A glycine, with no side chain to shield its backbone, lies in a strand at the binding site of the target, a DUF1653 domain-containing protein from Bacillota. The binder is an 83-residue helical miniprotein. All structures and outcomes are computed, not measured by experiment.

Target: MDELEERKIELRNHKGRMVRHYKNKEYIILDIALHTETEEELVIYKALYGECGVFARPIDMFVSEISTEMDLENSQKWRFELI

Starting binder: MLTPEERNLLESRNLARERVQNPDGGDPEEVIRYLRLYAFAASRFASAIAGRDPRTARKYAEQAGRISRRAAELQREYEEENQ

Folding the sequences together gives this model.
């Protein structure tokens, strides 16, 4: 089982959970939707700042690690981190 | 027994309630946003458990209604002050 698939399975158990983007912005996971045209899964989430918009992001992008050699803190291993 | 989603929604509701009760800097827009998240998470929790525990579902649905009205009231007051 590859690690990204494990993260996708784990993510499905976190609907309703607050998450933090690596730029310190907060969101709540609402659902995981299927895009009928592309057949990819989209994470639906709501911002907890500004206009509190609702966004969709491909699940692969959502679960991808934020890995940079320049990240001195390394406090954010995922593109979104569960809180 | 709560499902993972139900537990997550309660945790998100609790975080939102705490942010409303202990606001940093007293920013009224932030308080309104967390009141809306509080009501939103409580409402989703109520919907998620309605089939198994309708009494608890009603309790949280009523709470969501009260908090939602409080948020709308504050929004109206904020807009009037900023004319």
């Amino acid at each position: 089982m590859d690690e990204l698939e494990e993260r996708k399975i784990e993510l499905r158990n976190h609907k309703g959970r607050m998450v933090r983007h690596y730029k310190n912005k907060e969101y709540i996971i609402l659902d995981i939707a299927l895009h009928t045209e592309t057949e990819e899964e989209l994470v639906i989430y709501k911002a907890l700042y500004g206009e509190c918009g609702v966004f969709a992001r491909p699940i692969d992008m959502f679960v991808s690690e934020i890995s940079t050699e320049m990240d001195l803190e390394n406090s954010q291993k995922w593109r979104f981190e569960l809180i | 027994m709560l499902t993972p989603e139900e537990r997550n929604l309660l945790e998100s509701r609790n975080l939102a309630r705490e942010r409303v009760q202990n606001p940093d800097g007293g920013d009224p827009e932030e308080v309104i946003r967390y009141l809306r998240l509080y009501a939103f998470a409580a409402s989703r929790f109520a919907s998620a458990i309605a089939g198994r525990d309708p009494r608890t579902a009603r309790k949280y649905a009523e709470q969501a209604g009260r908090i939602s009205r409080r948020a709308a009231e504050l929004q109206r007051e904020y807009e009037e002050e900023n004319q």

Each variant is compared with the parent sequence, the best design up to that point.

## S12T

One would expect S12T to bind the target more tightly than the parent sequence. In helix 1, Thr12 keeps serine's hydrogen bond to the target's Gly16 backbone, and binder Glu11 gains a salt bridge with target Arg17. The added methyl group may help orient the hydroxyl. The swap is kept.

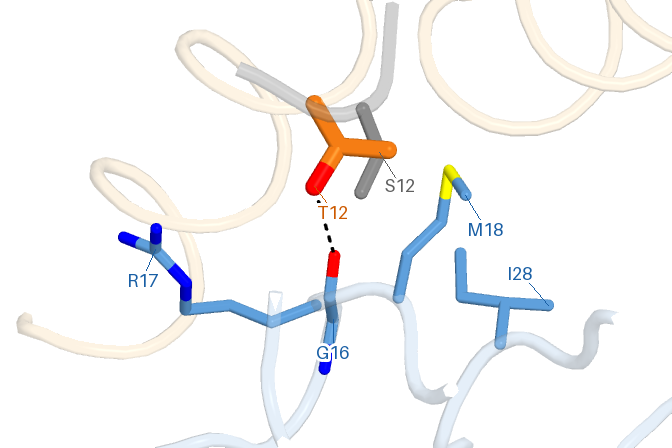
S12T (old side chain gray, new orange) with target Gly16, Arg17, Met18 and Ile28 (blue). Only one of the repeated predictions is pictured each time, with dashes for its possible hydrogen bonds; some don't hold up in repeat predictions, and the text doesn't count them.

## L9D+L15F

What L9D+L15F does to predicted binding is reduce it sharply, leaving no reliable pose. In the parent's helix 1, Leu9 rests against target Gly16, while Leu15 grazes target Met18 and Ile83. Burying aspartate could be costly, or phenylalanine may be too bulky. Both swaps are dropped.

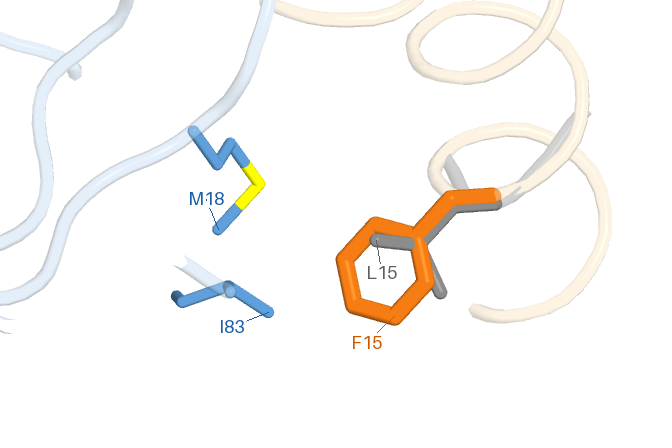
L15F, overlaid on the parent pose, with target Met18 and Ile83.

## R33P+E80L

For R33P+E80L, predicted affinity improves over the parent. In helix 2, Arg33 lies against target Leu48 and Tyr49, whereas Pro33 meets Leu48 and Cys52. Binder Tyr34 also reaches Leu48, though Leu9 and Phe40 lose packing. Position 80, in helix 3, makes no lasting contact either way. A compact, nonpolar ring plausibly suits this target loop, but its effect is not isolated. Both swaps carry forward.

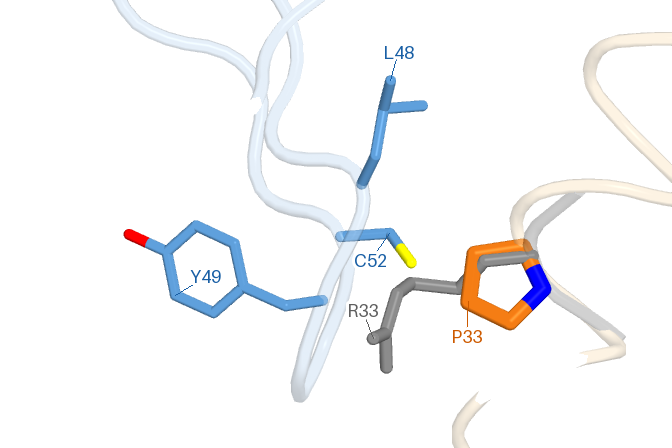
R33P, with the old binder overlaid on the new pose, beside target Leu48, Tyr49 and Cys52.

## A16L

A16L is predicted to help binding. Binder Ala16, in helix 1, has no steady contact, but leucine reaches target Leu48, probably burying more nonpolar surface. Binder Leu9 returns to Gly16, Thr12 meets Met18, and Pro33 moves from Leu48 and Cys52 to Tyr49. Although binder Tyr34 loses its hydrogen bond to Glu26, this variant becomes the parent.

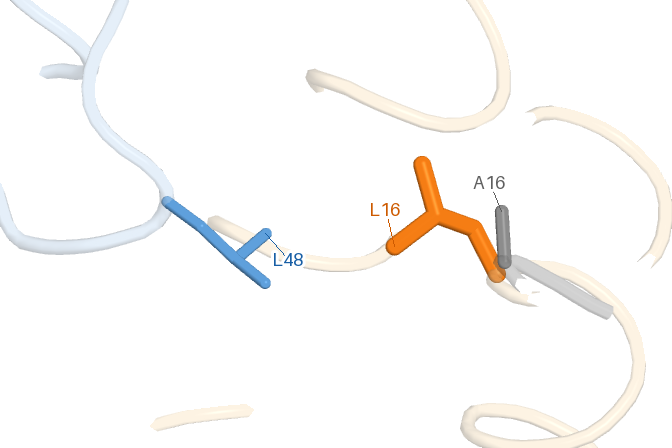
A16L beside target Leu48.

## L9F+E30H

With L9F+E30H in place, the binder is predicted to fall far short of the parent, and its placement is uncertain. Leu9 covers target Gly16, where an aromatic ring might not fit. Binder Glu30, in helix 2, only brushes target Tyr49, but its replacement may also contribute. Neither swap is kept.

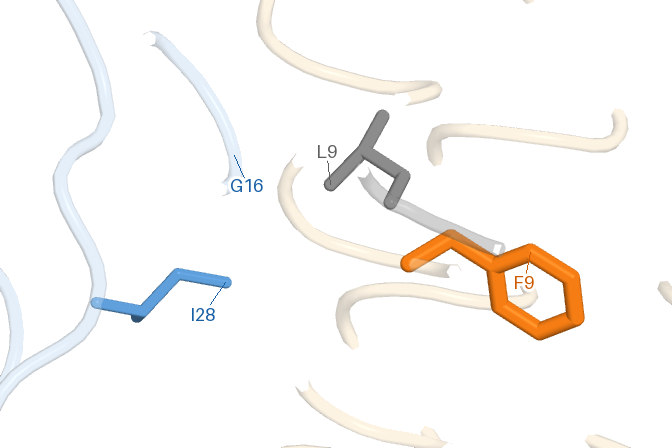
L9F, overlaid on the parent pose, with target Gly16 and Ile28.

## P4N+L37V

With P4N+L37V, the binder's modelled hold on the target tightens. Early in helix 1, Pro4 hardly reaches target Asn13, whereas the Asn4 amide hydrogen-bonds to it. In helix 2, the smaller Val37 keeps leucine's contacts with target Leu48 and Cys52 but trades Lys46 and Ala47 for Ile28. Binder Pro33 regains Leu48, while Arg36 loses a hydrogen bond to the target's Gly50 backbone. Either the new polar bond or the repacking could explain the gain, and both swaps are retained.

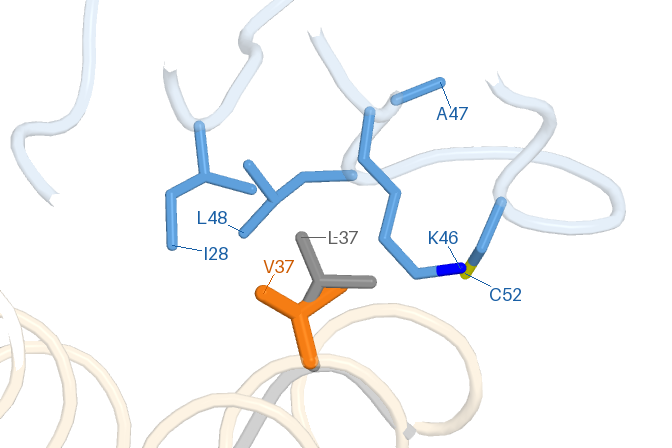
L37V among target Ile28, Lys46, Ala47, Leu48 and Cys52.

## L9E+L16I

One would expect L9E+L16I to bind far more weakly than the parent, and no dependable pose emerges. Glutamate puts a charge where Leu9 covers target Gly16. Isoleucine branches closer to the backbone than Leu16 and may fit less well against target Met18 and Leu48. The pair is discarded.

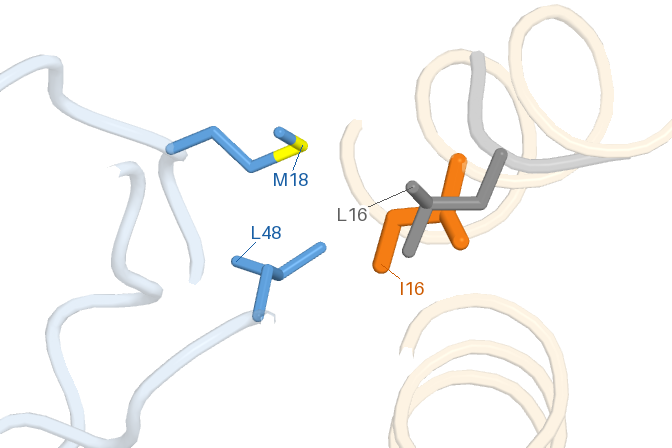
L16I, overlaid on the parent pose, with target Met18 and Leu48.

## L16Q

What L16Q does to predicted binding is weaken it greatly. Binder Leu16 sits against target Met18 and Leu48, which glutamine merely skims. Binder Pro33 also loses Leu48, and Val37 loses Ile28 and Cys52. This single swap suggests that a polar amide cannot support the nonpolar cluster shared by helices 1 and 2. Leucine stays.

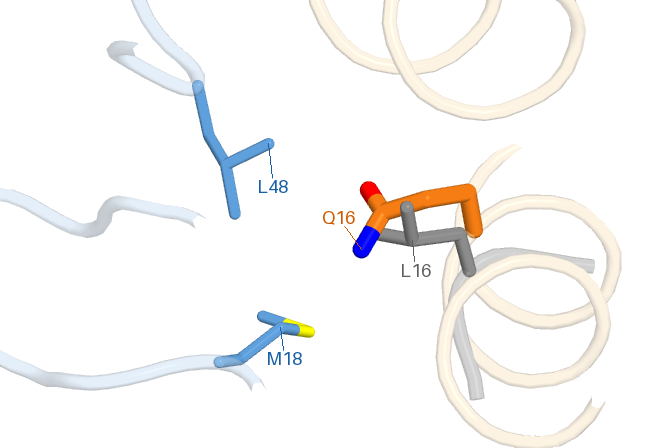
L16Q with target Met18 and Leu48.

## L9I+R19S

For L9I+R19S, predicted affinity declines steeply, with no well-defined complex. In helix 1, binder Arg19 forms a salt bridge with target Glu26, despite the like charge of target Arg20 nearby. Serine cannot make that bridge, and isoleucine reshapes the side chain over target Gly16. The parent stands.

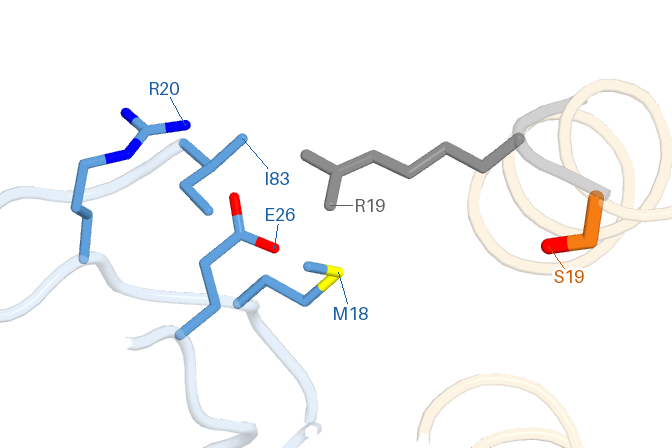
R19S, overlaid on the parent pose, with target Arg20 and Glu26.

## N8F+R19A

N8F+R19A is predicted to hurt binding badly, and its pose is unresolved. Binder Asn8, in helix 1, hydrogen-bonds to the backbone of target Asn13 and Lys15 and lies against Gly16 and Arg17. Phenylalanine cannot form those bonds, and alanine removes the charge that pairs with target Glu26. Either loss could be responsible, and neither swap is kept.

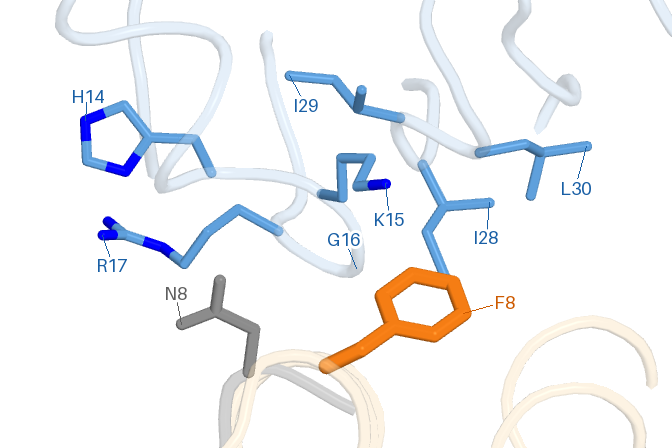
N8F, overlaid on the parent pose, with target Lys15, Gly16 and Arg17.

## Y34I+F40L

With Y34I+F40L in place, the binder is expected to underperform the parent by a wide margin, and it cannot be placed reliably. In helix 2, Tyr34 contacts target Leu48, and Phe40 contacts Leu30 and Lys46. Both replacements are nonpolar, so lost reach or ring shape may be at fault. The aromatic residues stay.

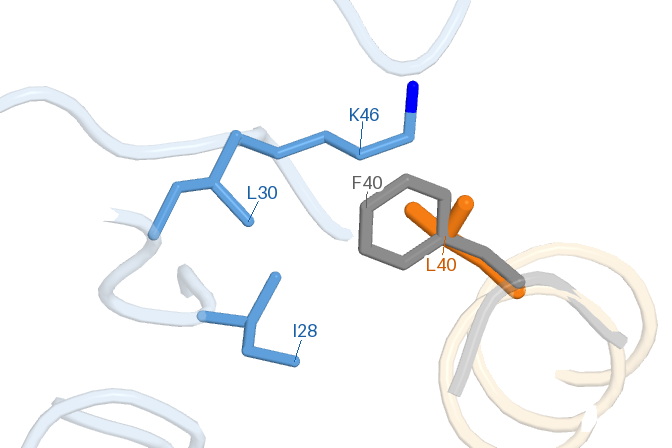
F40L, overlaid on the parent pose, with target Ile28, Leu30 and Lys46.

## N4H+P33L

With N4H+P33L, the modelled hold loosens drastically, leaving no credible pose. Histidine may not reproduce the hydrogen bond from binder Asn4 to target Asn13. Leucine lacks the backbone constraint of Pro33, which rests on target Leu48 and Tyr49. The pair is set aside.

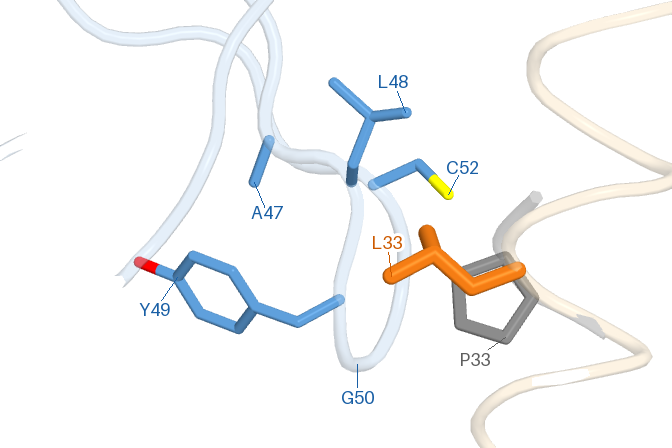
P33L, overlaid on the parent pose, with target Leu48, Tyr49 and Cys52.

## E5R+T12V

One would expect E5R+T12V to bind much more weakly, and its pose is uncertain. Binder Glu5, in helix 1, lies against target Lys15, which could repel arginine. Valine resembles Thr12 in shape but lacks a hydroxyl for the target's Gly16 backbone. Both swaps are dropped.

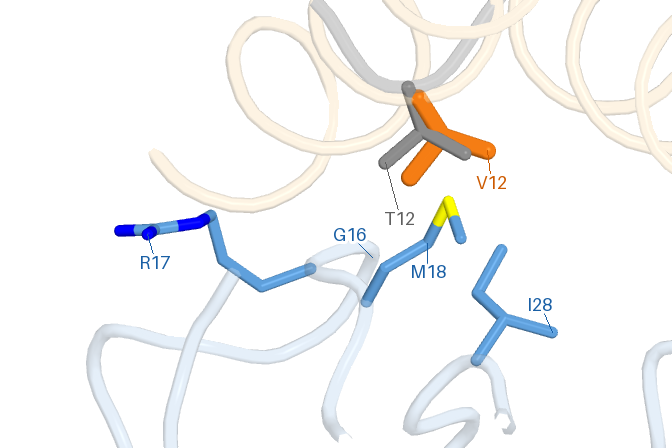
T12V, overlaid on the parent pose, with target Gly16, Arg17 and Met18.

## R19N+R44F

What R19N+R44F does to predicted binding is cut it severely, with no trustworthy pose. Neutral asparagine cannot sustain the salt bridge to target Glu26. Binder Arg44, in helix 2, only grazes target Leu30, so its contacts say little about the decline. The parent is retained.

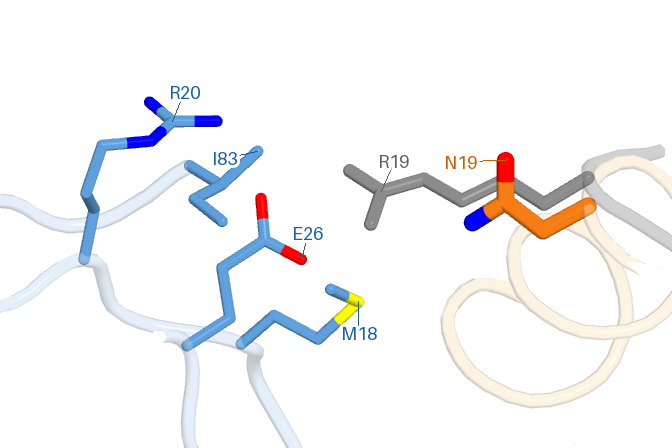
R19N with target Met18, Arg20, Glu26 and Ile83.

## T12K+L16R

For T12K+L16R, predicted affinity falls far below the parent's, and no clear binding mode emerges. Long, charged side chains replace Thr12, which bonds to target Gly16, and Leu16, which contacts target Met18 and Leu48. Burying charge on this largely nonpolar patch is probably unfavorable. Neither swap carries forward.

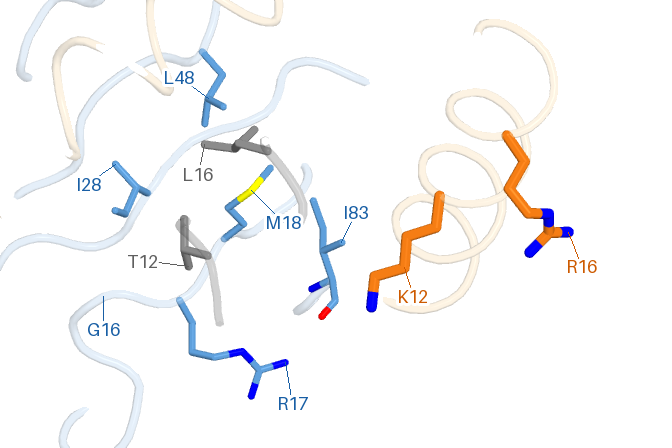
T12K+L16R, overlaid on the parent pose, with target Gly16, Met18 and Leu48.

## E5H+P33T

E5H+P33T is predicted to hurt binding greatly, and the binder shifts. His5 keeps glutamate's contact with target Lys15 and adds a hydrogen bond to its backbone, while Thr33 leaves target Leu48 and Tyr49 for Cys52. Binder Asn8 gains contacts with His14 and Arg17, and Leu15 with Ile83. However, Asn4 loses its bond to Asn13, and Asn8 and Leu9 lose their packing against Gly16. The new contacts apparently do not compensate, and the pair is dropped.

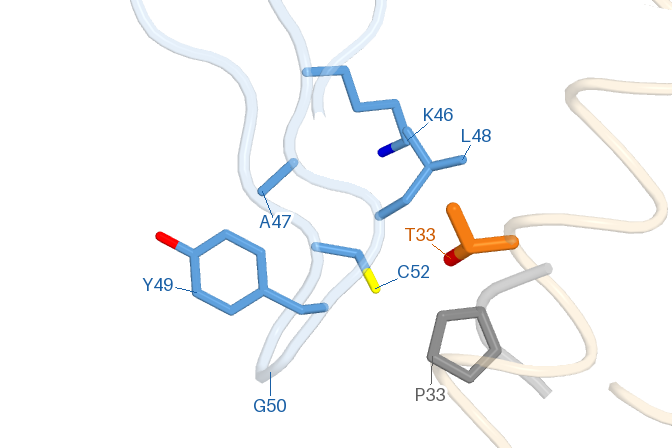
P33T with target Leu48, Tyr49 and Cys52.

## What the predictions favor

The best design carries P4N+S12T+A16L+R33P+L37V+E80L. It has a confidently modelled interface and is predicted to bind far better than the starting binder.

Final binder: MLTNEERNLLETRNLLRERVQNPDGGDPEEVIPYLRVYAFAASRFASAIAGRDPRTARKYAEQAGRISRRAAELQREYELENQ

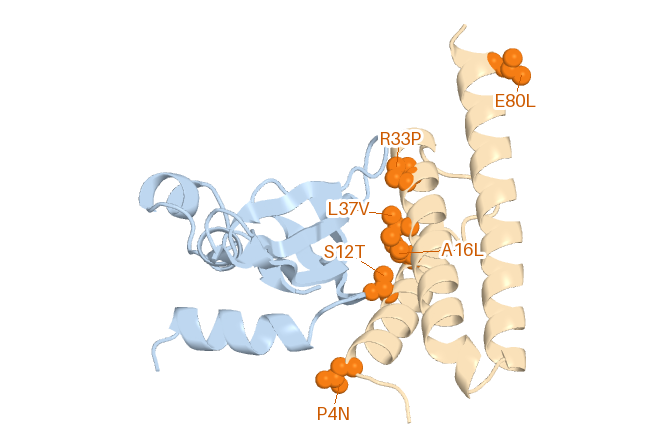
The final complex, with the target pale blue, the binder pale orange and the changed side chains as orange spheres.

Along the target's Asn13 to Gly16 stretch, the predictions favor small hydrogen-bonding side chains from the binder: Asn4, Asn8 and Thr12. Binder Leu9 covers Gly16, and Glu5 lies against Lys15.

On the target's nonpolar patch of Met18, Ile28 and Leu48, they favor binder Leu16, supported by Leu15, compact Pro33 and Val37, and aromatic Tyr34. Phe40 extends the packing to target Leu30 and Lys46. Binder Arg19 and Arg36 form salt bridges with target Glu26 and Glu51, respectively.

The clearest thing to avoid is a polar replacement for binder Leu16. Variants that replace Leu9, Arg19 or Pro33, remove the hydrogen-bonding groups at 8 or 12, or shrink the aromatic side chains at 34 and 40 are also disfavored, though this evidence comes only from paired swaps.